Scientist: A tryptophan stands out in the largely helical site on our target, a bacterial ArsR family transcriptional regulator.

The target sequence is MPENDIFKALADPTRRSIFEKLAAGSMHASALREGMDISQSAMSQHLAVLRNAGLVSEQRQGRFMHYEVDPEGLAQIAGWLAKYRAYWPQRVDALKGLLKDMDQ

The starting minibinder, 90 residues long, is GYNDVLARAQRIINDYLFGPPEEDLRAALERARRNLRREIRRYFRDEGITDPAEQRRIIRELRDALLRVVDNYVDAMRLLAGPDFLNASQ

Computed backbone of the complex, before any changes:
């Protein structure tokens, strides 16, 4: 399910931070790394996960690859939220109750 | 091993959380409960874990790991449902 991939991609705090930065404006990978204590290879892996989930896209700008939030991914998120917003809190609360009762 | 049962448990909670919106929530939750219990019993059987104290420790460890997964999904939802992203998608 595409929404499952989106939530998995954003289940990591670093990837959420990257996505928030890109929502404010497109930028290249080295600019994204500023203020984040992660290697270039780790950043590349995070961006690949976000791209594969359809949340970001890359574009060549001269010598550099720039990243931006993918408009198609945003439309898909909006469609999913329109369907699930009313149900998601109930699903989460019920599941948390089930999990908290596992050791009983 | 333990990482295998954790991965299977994660798939079970993902199937519940991301199931069809029209699905009977009570039935889906009970299916998740049954499937989790089955995977945990299988793990104890396959590993020869019979000591009740060890079983309880493992169940608590699994519970805590799965609650962290759910908390991360909640954080992702709050990000996606924020006004900056909902308005930008229109």
């Amino acid at each position: 399910m595409p929404e499952n991939d989106i939530f998995k991609a954003l289940a990591d705090p670093t990837r959420r931070s990257i996505f928030e930065k890109l929502a404010a404006g497109s930028m290249h990978a080295s600019a994204l790394r500023e203020g984040m204590d992660i290697s270039q290879s780790a950043m590349s892996q995070h961006l690949a996960v976000l791209r594969n989930a359809g949340l970001v896209s890359e574009q060549r700008q001269g010598r550099f690859m720039h990243y931006e939030v993918d408009p198609e991914g945003l439309a898909q998120i909006a469609g999913w939220l329109a369907k699930y917003r009313a149900y998601w809190p109930q699903r989460v609360d019920a599941l948390k109750g089930l999990l908290k009762d596992m050791d009983q | 091993g333990y990482n295998d049962v954790l991965a299977r448990a994660q798939r079970i909670i993902n199937d519940y959380l991301f199931g069809p919106p029209e699905e009977d929530l009570r039935a889906a939750l009970e299916r998740a409960r049954r499937n989790l219990r089955r995977e945990i019993r299988r793990y104890f059987r396959d590993e020869g874990i019979t000591d009740p104290a060890e079983q309880r420790r493992i169940i608590r460890e699994l519970r805590d790991a799965l609650l962290r997964v759910v908390d991360n999904y909640v954080d992702a939802m709050r990000l996606l449902a924020g006004p900056d992203f909902l308005n930008a998608s229109q």

Colleague: That is target Trp88, which meets binder Leu17, Phe18, Tyr73 and Met77. The structures, and every verdict on whether binding rises, falls or holds, are computed rather than measured.

Scientist: Substitutions are always in the binder, their contact partners are in the target, and the best design so far is the template. The first candidate changes alanine 32 to leucine, asparagine 72 to alanine and aspartate 75 to glutamate. Ala32 grazes Leu98, Asn72 hydrogen-bonds to the Ala11 backbone, and Asp75 forms a salt bridge with target Arg16. What happens?

Colleague: The predicted effect is positive, and this becomes the template. Leu32 rests against Leu95 and Leu98, while Ala72 and Glu75 keep their partners without the polar bonds. Added hydrophobic contact may outweigh those losses, though no substitution is isolated.

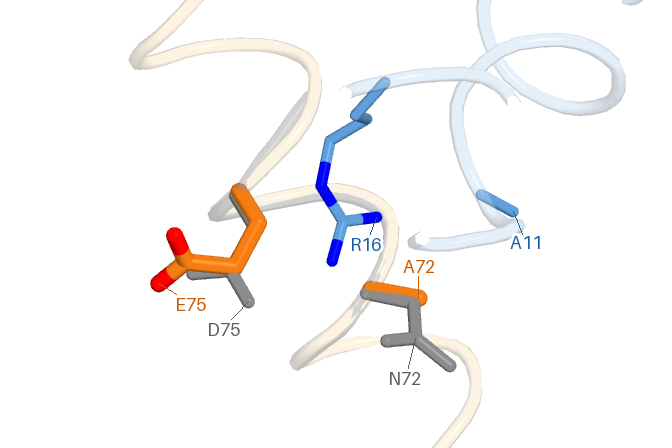
Asparagine 72 to alanine and aspartate 75 to glutamate, with old side chains gray, new ones orange, and target Ala11 and Arg16 blue. Each close-up shows one of several predicted models, with close polar atoms joined by dashes; some don't hold up in repeat predictions, and the text doesn't count them.

Scientist: What about leucine 17 to tryptophan, tyrosine 73 to phenylalanine and leucine 79 to asparagine? Leu17 sits among Trp88, Arg91, Val92 and Leu95; Tyr73 meets Phe7, Lys8 and Ala11; Leu79 covers target Leu10, Arg16, Phe19 and Glu20.

Colleague: The predicted effect is strongly negative. The binder shifts, Trp17 loses Arg91, Phe73 moves to Trp88, and Asn79 has no lasting partner. Uncovering the Leu10 patch probably contributes.

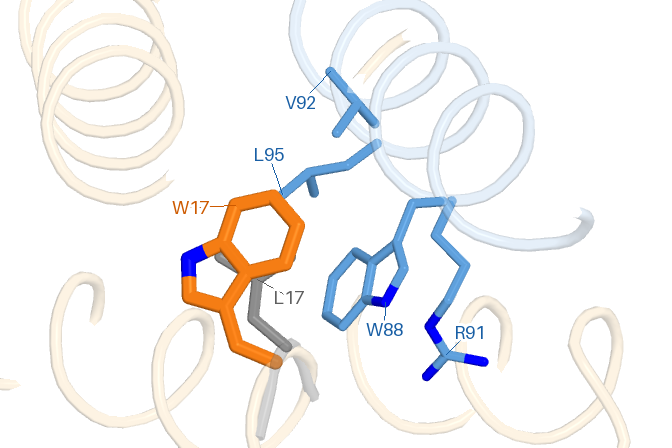
Leucine 17 to tryptophan near target Trp88, Arg91, Val92 and Leu95, with the old binder superimposed on the new pose.

Scientist: And tyrosine 16 to arginine with alanine 88 to arginine? Tyr16 hydrogen-bonds to Arg91 and touches Leu95, while Ala88 brushes Leu74.

Colleague: This pair has a positive predicted effect and is carried forward. Binder Arg88 reaches Ala24, and the backbones of binder Leu17 and Gly19 bond to Arg91. Those gains may offset placing binder Arg16 beside the similarly charged Arg91.

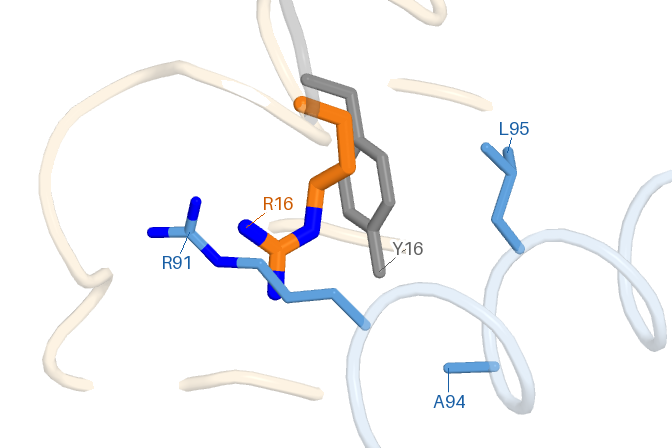
Tyrosine 16 to arginine, with target Arg91, Ala94 and Leu95.

Scientist: Next come glutamine 10 to leucine, alanine 81 to glycine and leucine 86 to phenylalanine. Gln10 has no stable partner, Ala81 skims target Leu81 and Arg85, and Leu86 skims that same leucine.

Colleague: Their predicted effect is strongly negative. Phe86 finds Trp88 and Pro89, but binder Phe18 loses Trp88, and binder Leu10 gains no partner. Glycine may also loosen the third helix.

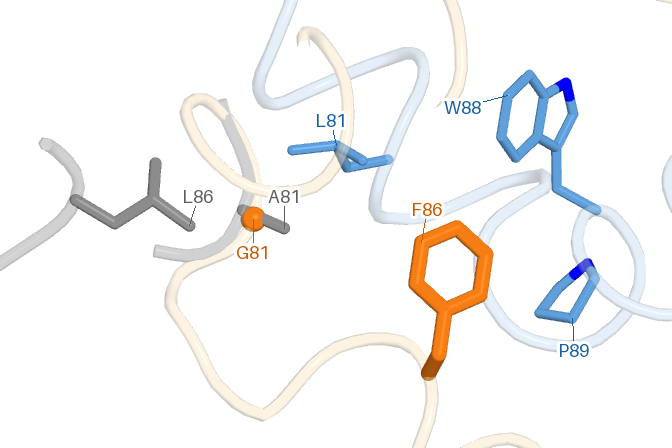
Leucine 86 to phenylalanine and alanine 81 to glycine near target Leu81, Trp88 and Pro89, with the old binder overlaid on the new pose.

Scientist: How about leucine 29 to valine and aspartate 71 to glutamate? Leu29, in the second helix, touches Ala94 and Leu98, and Asp71 pairs with Lys96.

Colleague: The predicted effect is negative, and large. Glu71 keeps the salt bridge, but Val29 loses Ala94 and binder Leu32 loses Leu95. The shorter, branched valine may seat this helix less well.

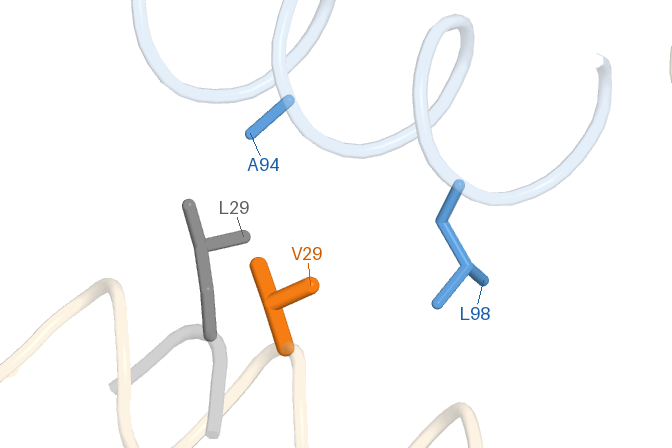
Leucine 29 to valine, with target Ala94 and Leu98.

Scientist: Take alanine 72 to glutamine, glutamate 75 to tryptophan and leucine 80 to valine. Ala72 touches Ala11, Glu75 touches target Arg16, and Leu80 lies against Phe7, Leu10 and Ile77.

Colleague: Together they have a strongly negative predicted effect. Gln72 keeps Ala11 and Trp75 adds Leu10 and Glu20, but Val80 trades Phe7 and Leu10 for Ala78 and Leu81. Losing leucine's reach is one plausible cost.

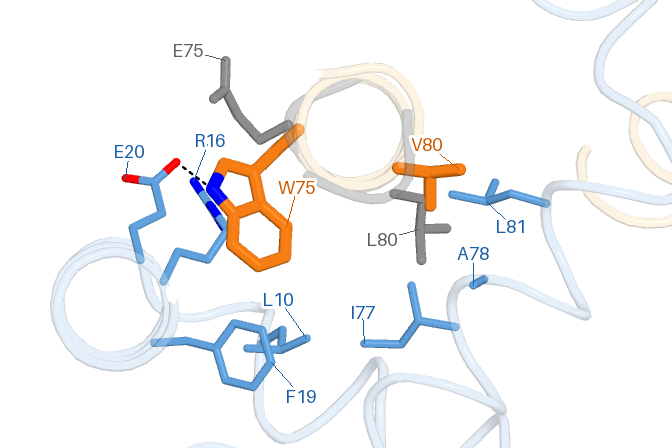
Leucine 80 to valine and glutamate 75 to tryptophan near target Leu10, Arg16, Glu20, Ile77 and Leu81, with the old binder overlaid on the new pose.

Scientist: What of isoleucine 13 to valine and leucine 66 to valine? Ile13 meets Leu95, and Leu66 meets Leu99 and Met102.

Colleague: Here the predicted effect is negative. Val13 retains Leu95, but Val66 no longer reaches Met102. Smaller side chains probably fill this hydrophobic seam less snugly.

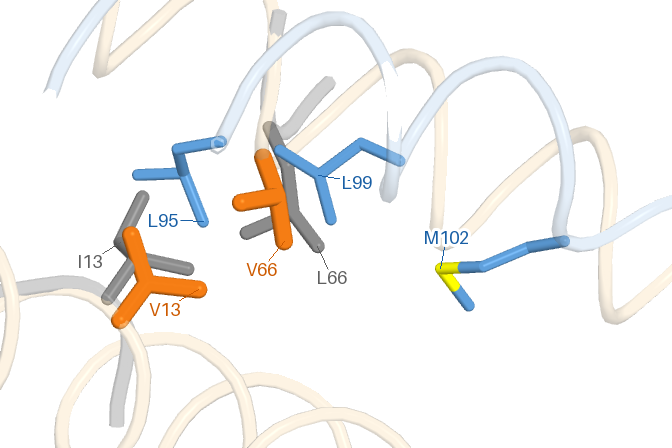
Isoleucine 13 and leucine 66 to valine, with target Leu95, Leu99 and Met102.

Scientist: Another candidate changes asparagine 14 to serine, arginine 16 to glutamate and arginine 88 to isoleucine. Asn14 hydrogen-bonds to Asn4, binder Arg16 neighbours Arg91, and Arg88 touches Ala24.

Colleague: Its predicted effect is strongly negative, although Glu16 removes the like-charge pairing and makes a backbone bond to Arg91. Ser14 loses the Asn4 bond, Ile88 moves to Pro89, and binder Phe85 leaves Phe19, suggesting a displaced fourth helix.

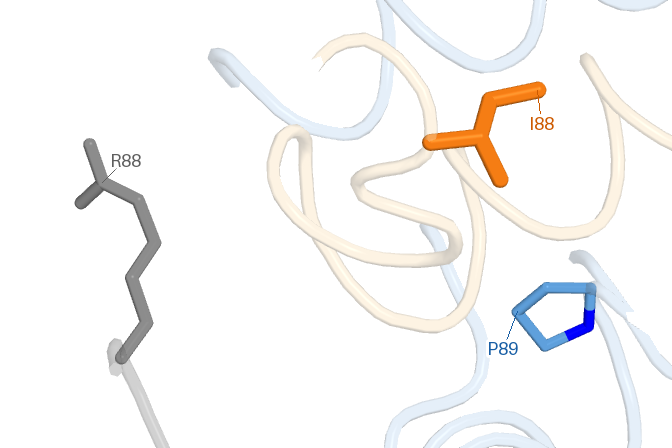
Arginine 88 to isoleucine near target Pro89, with the old binder superimposed on the new pose.

Scientist: And alanine 76 to isoleucine with leucine 79 to phenylalanine? Ala76 faces Phe7 and Leu10, and Leu79 touches target Leu10, Arg16 and Glu20.

Colleague: A large negative effect is predicted. Ile76 adds Ala11 and Phe79 adds Phe19, yet binder Asn14 and Phe18 both lose Asn4. Bulk at position 76 may push against the target's first helix.

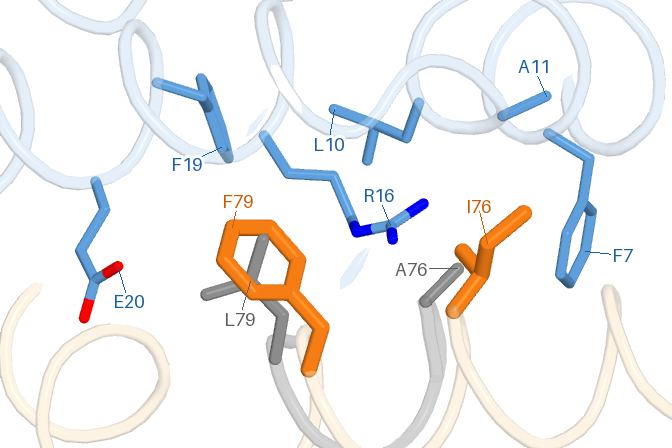
Leucine 79 to phenylalanine and alanine 76 to isoleucine, with target Phe7, Leu10, Ala11, Arg16, Phe19 and Glu20.

Scientist: Suppose leucine 79 to phenylalanine comes with alanine 7 to glutamate and alanine 81 to glutamate. Leu79 sits as before, Ala7 has no regular partner, and Ala81 only grazes target Leu81 and Arg85.

Colleague: The predicted effect is positive, making this the template. Phe79 again adds Phe19, Glu81 forms a salt bridge with Arg85, and Glu7 stays free. Both new contacts plausibly help, and Ile76 now looks the likelier problem in the previous candidate.

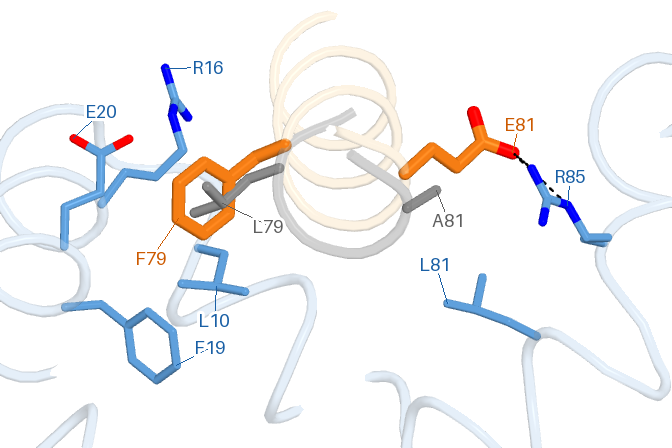
Leucine 79 to phenylalanine and alanine 81 to glutamate, with target Leu10, Arg16, Phe19, Glu20, Leu81 and Arg85.

Scientist: What about arginine 16 to glutamine and arginine 56 to tyrosine? The first arginine lies near Arg91, and the second makes no lasting contact.

Colleague: The predicted effect is about neutral, so the template stays. Gln16 makes a backbone bond to Arg91 and Tyr56 hydrogen-bonds to Asp103, while binder Val70 loses Leu95. Gains and losses may cancel.

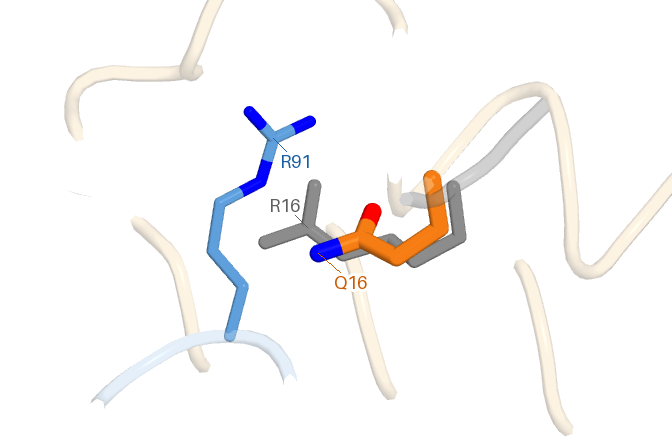
Arginine 16 to glutamine, with target Arg91.

Scientist: Consider arginine 60 to asparagine, leucine 67 to glutamate and leucine 80 to tyrosine. Arg60 touches Asp103; Leu67 spans Lys96, Leu99 and Lys100; Leu80 meets Phe7, Leu10 and Ile77.

Colleague: That combination's predicted effect is strongly negative. Asn60 scarcely reaches Asp103, and Glu67 keeps only Leu99. Tyr80 bonds to the Ile6 backbone but leaves Phe7, as valine did, so this hydrophobic patch may prefer leucine's shape.

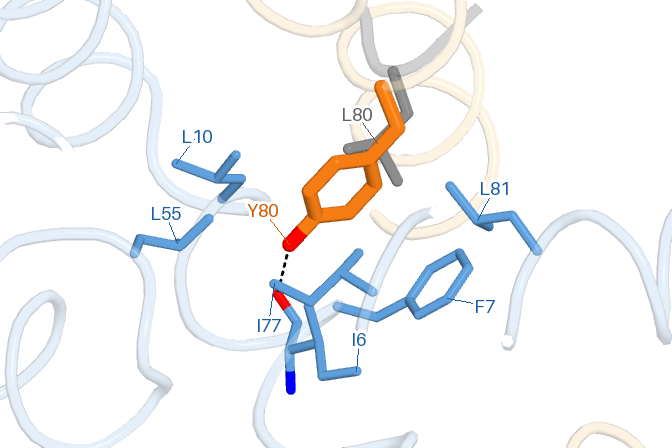
Leucine 80 to tyrosine, with target Ile6, Phe7, Leu10, Leu55, Ile77 and Leu81.

Scientist: And alanine 72 to asparagine, phenylalanine 79 to leucine and glutamate 81 to alanine, all restoring starting residues? Ala72 touches Ala11, Phe79 covers the Leu10 and Phe19 patch, and Glu81 pairs with Arg85.

Colleague: The predicted effect is negative by a wide margin. Asn72 gains hydrogen bonds to target Ala11 and Arg16, and Leu79 keeps the same partners, but Ala81 rests on target Leu81 with no salt bridge. That lost charge pair is a likely contributor.

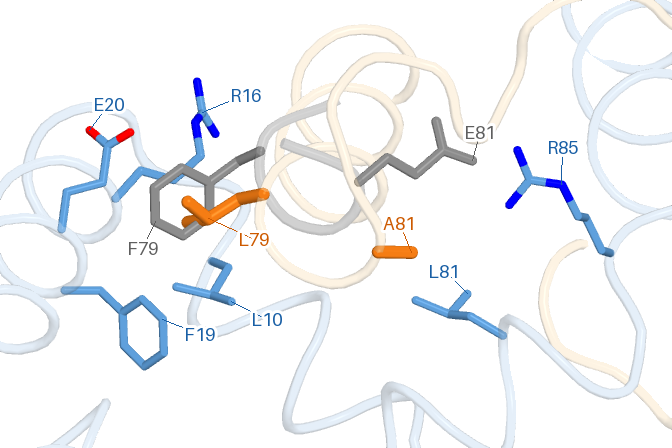
Phenylalanine 79 to leucine and glutamate 81 to alanine, with target Leu10, Arg16, Phe19, Glu20, Leu81 and Arg85.

Scientist: How do leucine 29 to glutamine, leucine 62 to tyrosine and leucine 67 to isoleucine fare? Leu29 touches Ala94 and Leu98, Leu62 touches Met102, and Leu67 spans Lys96, Leu99 and Lys100.

Colleague: Their predicted effect is roughly neutral, leaving the template unchanged. Gln29 loses Leu98 but hydrogen-bonds to the Ala94 backbone, Tyr62 keeps Met102, and Ile67 keeps only Leu99. Retaining those partners may be enough.

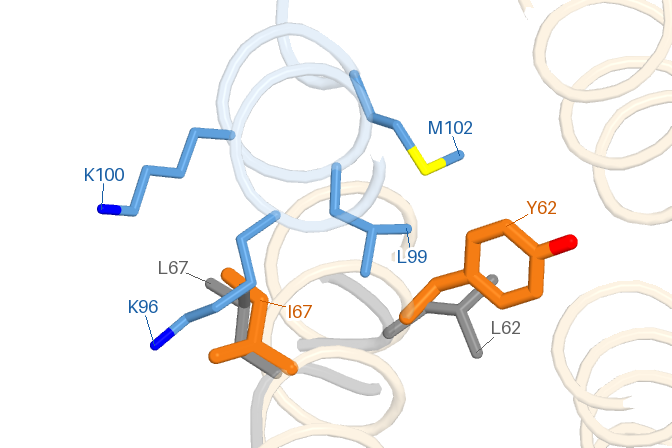
Leucine 67 to isoleucine and leucine 62 to tyrosine, with target Lys96, Leu99, Lys100 and Met102.

Scientist: Next are arginine 16 to tyrosine, glutamate 81 to glycine and leucine 86 to methionine. Binder Arg16 neighbours Arg91, Glu81 pairs with Arg85, and Leu86 has no stable partner.

Colleague: These have a strongly negative predicted effect. Tyr16 regains its Arg91 bonds and Met86 reaches Val92, but binder Leu17 and Gly19 lose their backbone bonds to Arg91. Gly81 gives up the salt bridge and may weaken its helix, either of which could contribute.

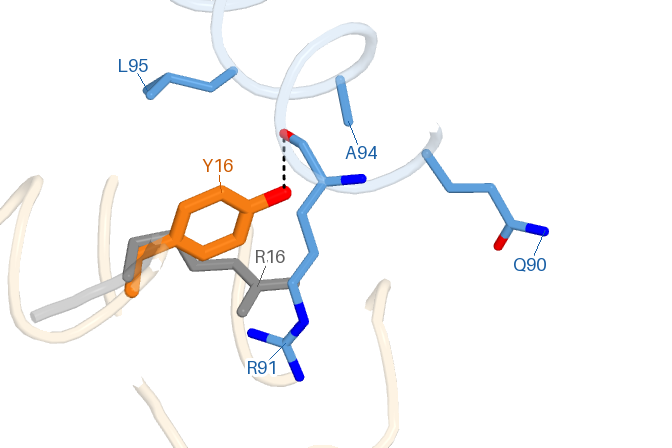
Arginine 16 to tyrosine, with target Gln90, Arg91, Ala94 and Leu95.

Scientist: What about leucine 17 to tyrosine and glycine 19 to aspartate? Leu17 nestles among Trp88, Arg91, Val92 and Leu95, and Gly19, in a loop, makes a backbone bond to Arg91.

Colleague: The predicted effect is strongly negative. Tyr17 bonds to Tyr84 and Arg91 but leaves Trp88 and Val92, Asp19 lands near Glu3, and binder Phe18 loses Asn4 and Phe7. Disturbed packing and repulsion between the acids are likely causes.

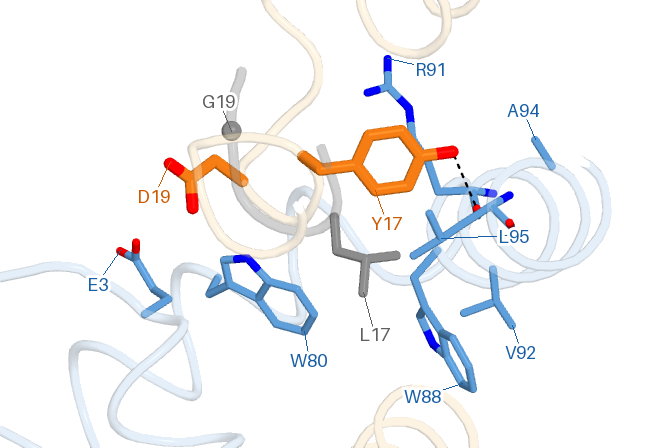
Leucine 17 to tyrosine and glycine 19 to aspartate, with target Glu3, Trp88, Arg91, Val92 and Leu95.

Scientist: Which design is best overall?

Colleague: The tenth candidate, whose predicted binding is far better than the starting design's. It carries binder Glu7, Arg16, Leu32, Ala72, Glu75, Phe79, Glu81 and Arg88.

Its sequence is GYNDVLERAQRIINDRLFGPPEEDLRAALERLRRNLRREIRRYFRDEGITDPAEQRRIIRELRDALLRVVDAYVEAMRFLEGPDFLNRSQ

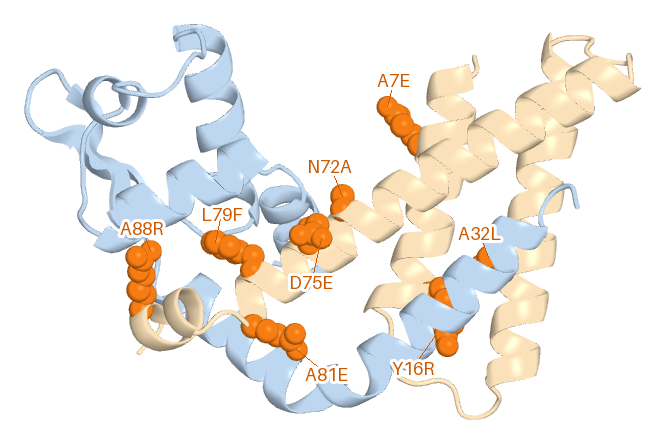
The final complex, with the target pale blue, the binder pale orange, and side chains that differ from the start as orange spheres.

Scientist: So what does this target want from a binder?

Colleague: The predictions favor closely fitted hydrophobic side chains in three areas. Binder Leu17, Phe18, Tyr73 and Met77 surround target Trp88. Binder Ile13, Leu32 and Leu66 line the target stretch from Leu95 to Met102. Around target Phe7, Leu10 and Phe19, the favored binder has a small residue at 76, a large hydrophobic one at 79 and leucine at 80. Acidic binder residues at 71 and 81 pair with target Lys96 and Arg85, and the backbone around binder Gly19 holds target Arg91.

The predictions disfavor candidates with large aromatics at binder position 17, aspartate at 19, valine in place of interface leucines, bulk at 76 or glycine at 81. Because the substitutions come in groups, each single-position preference remains an inference.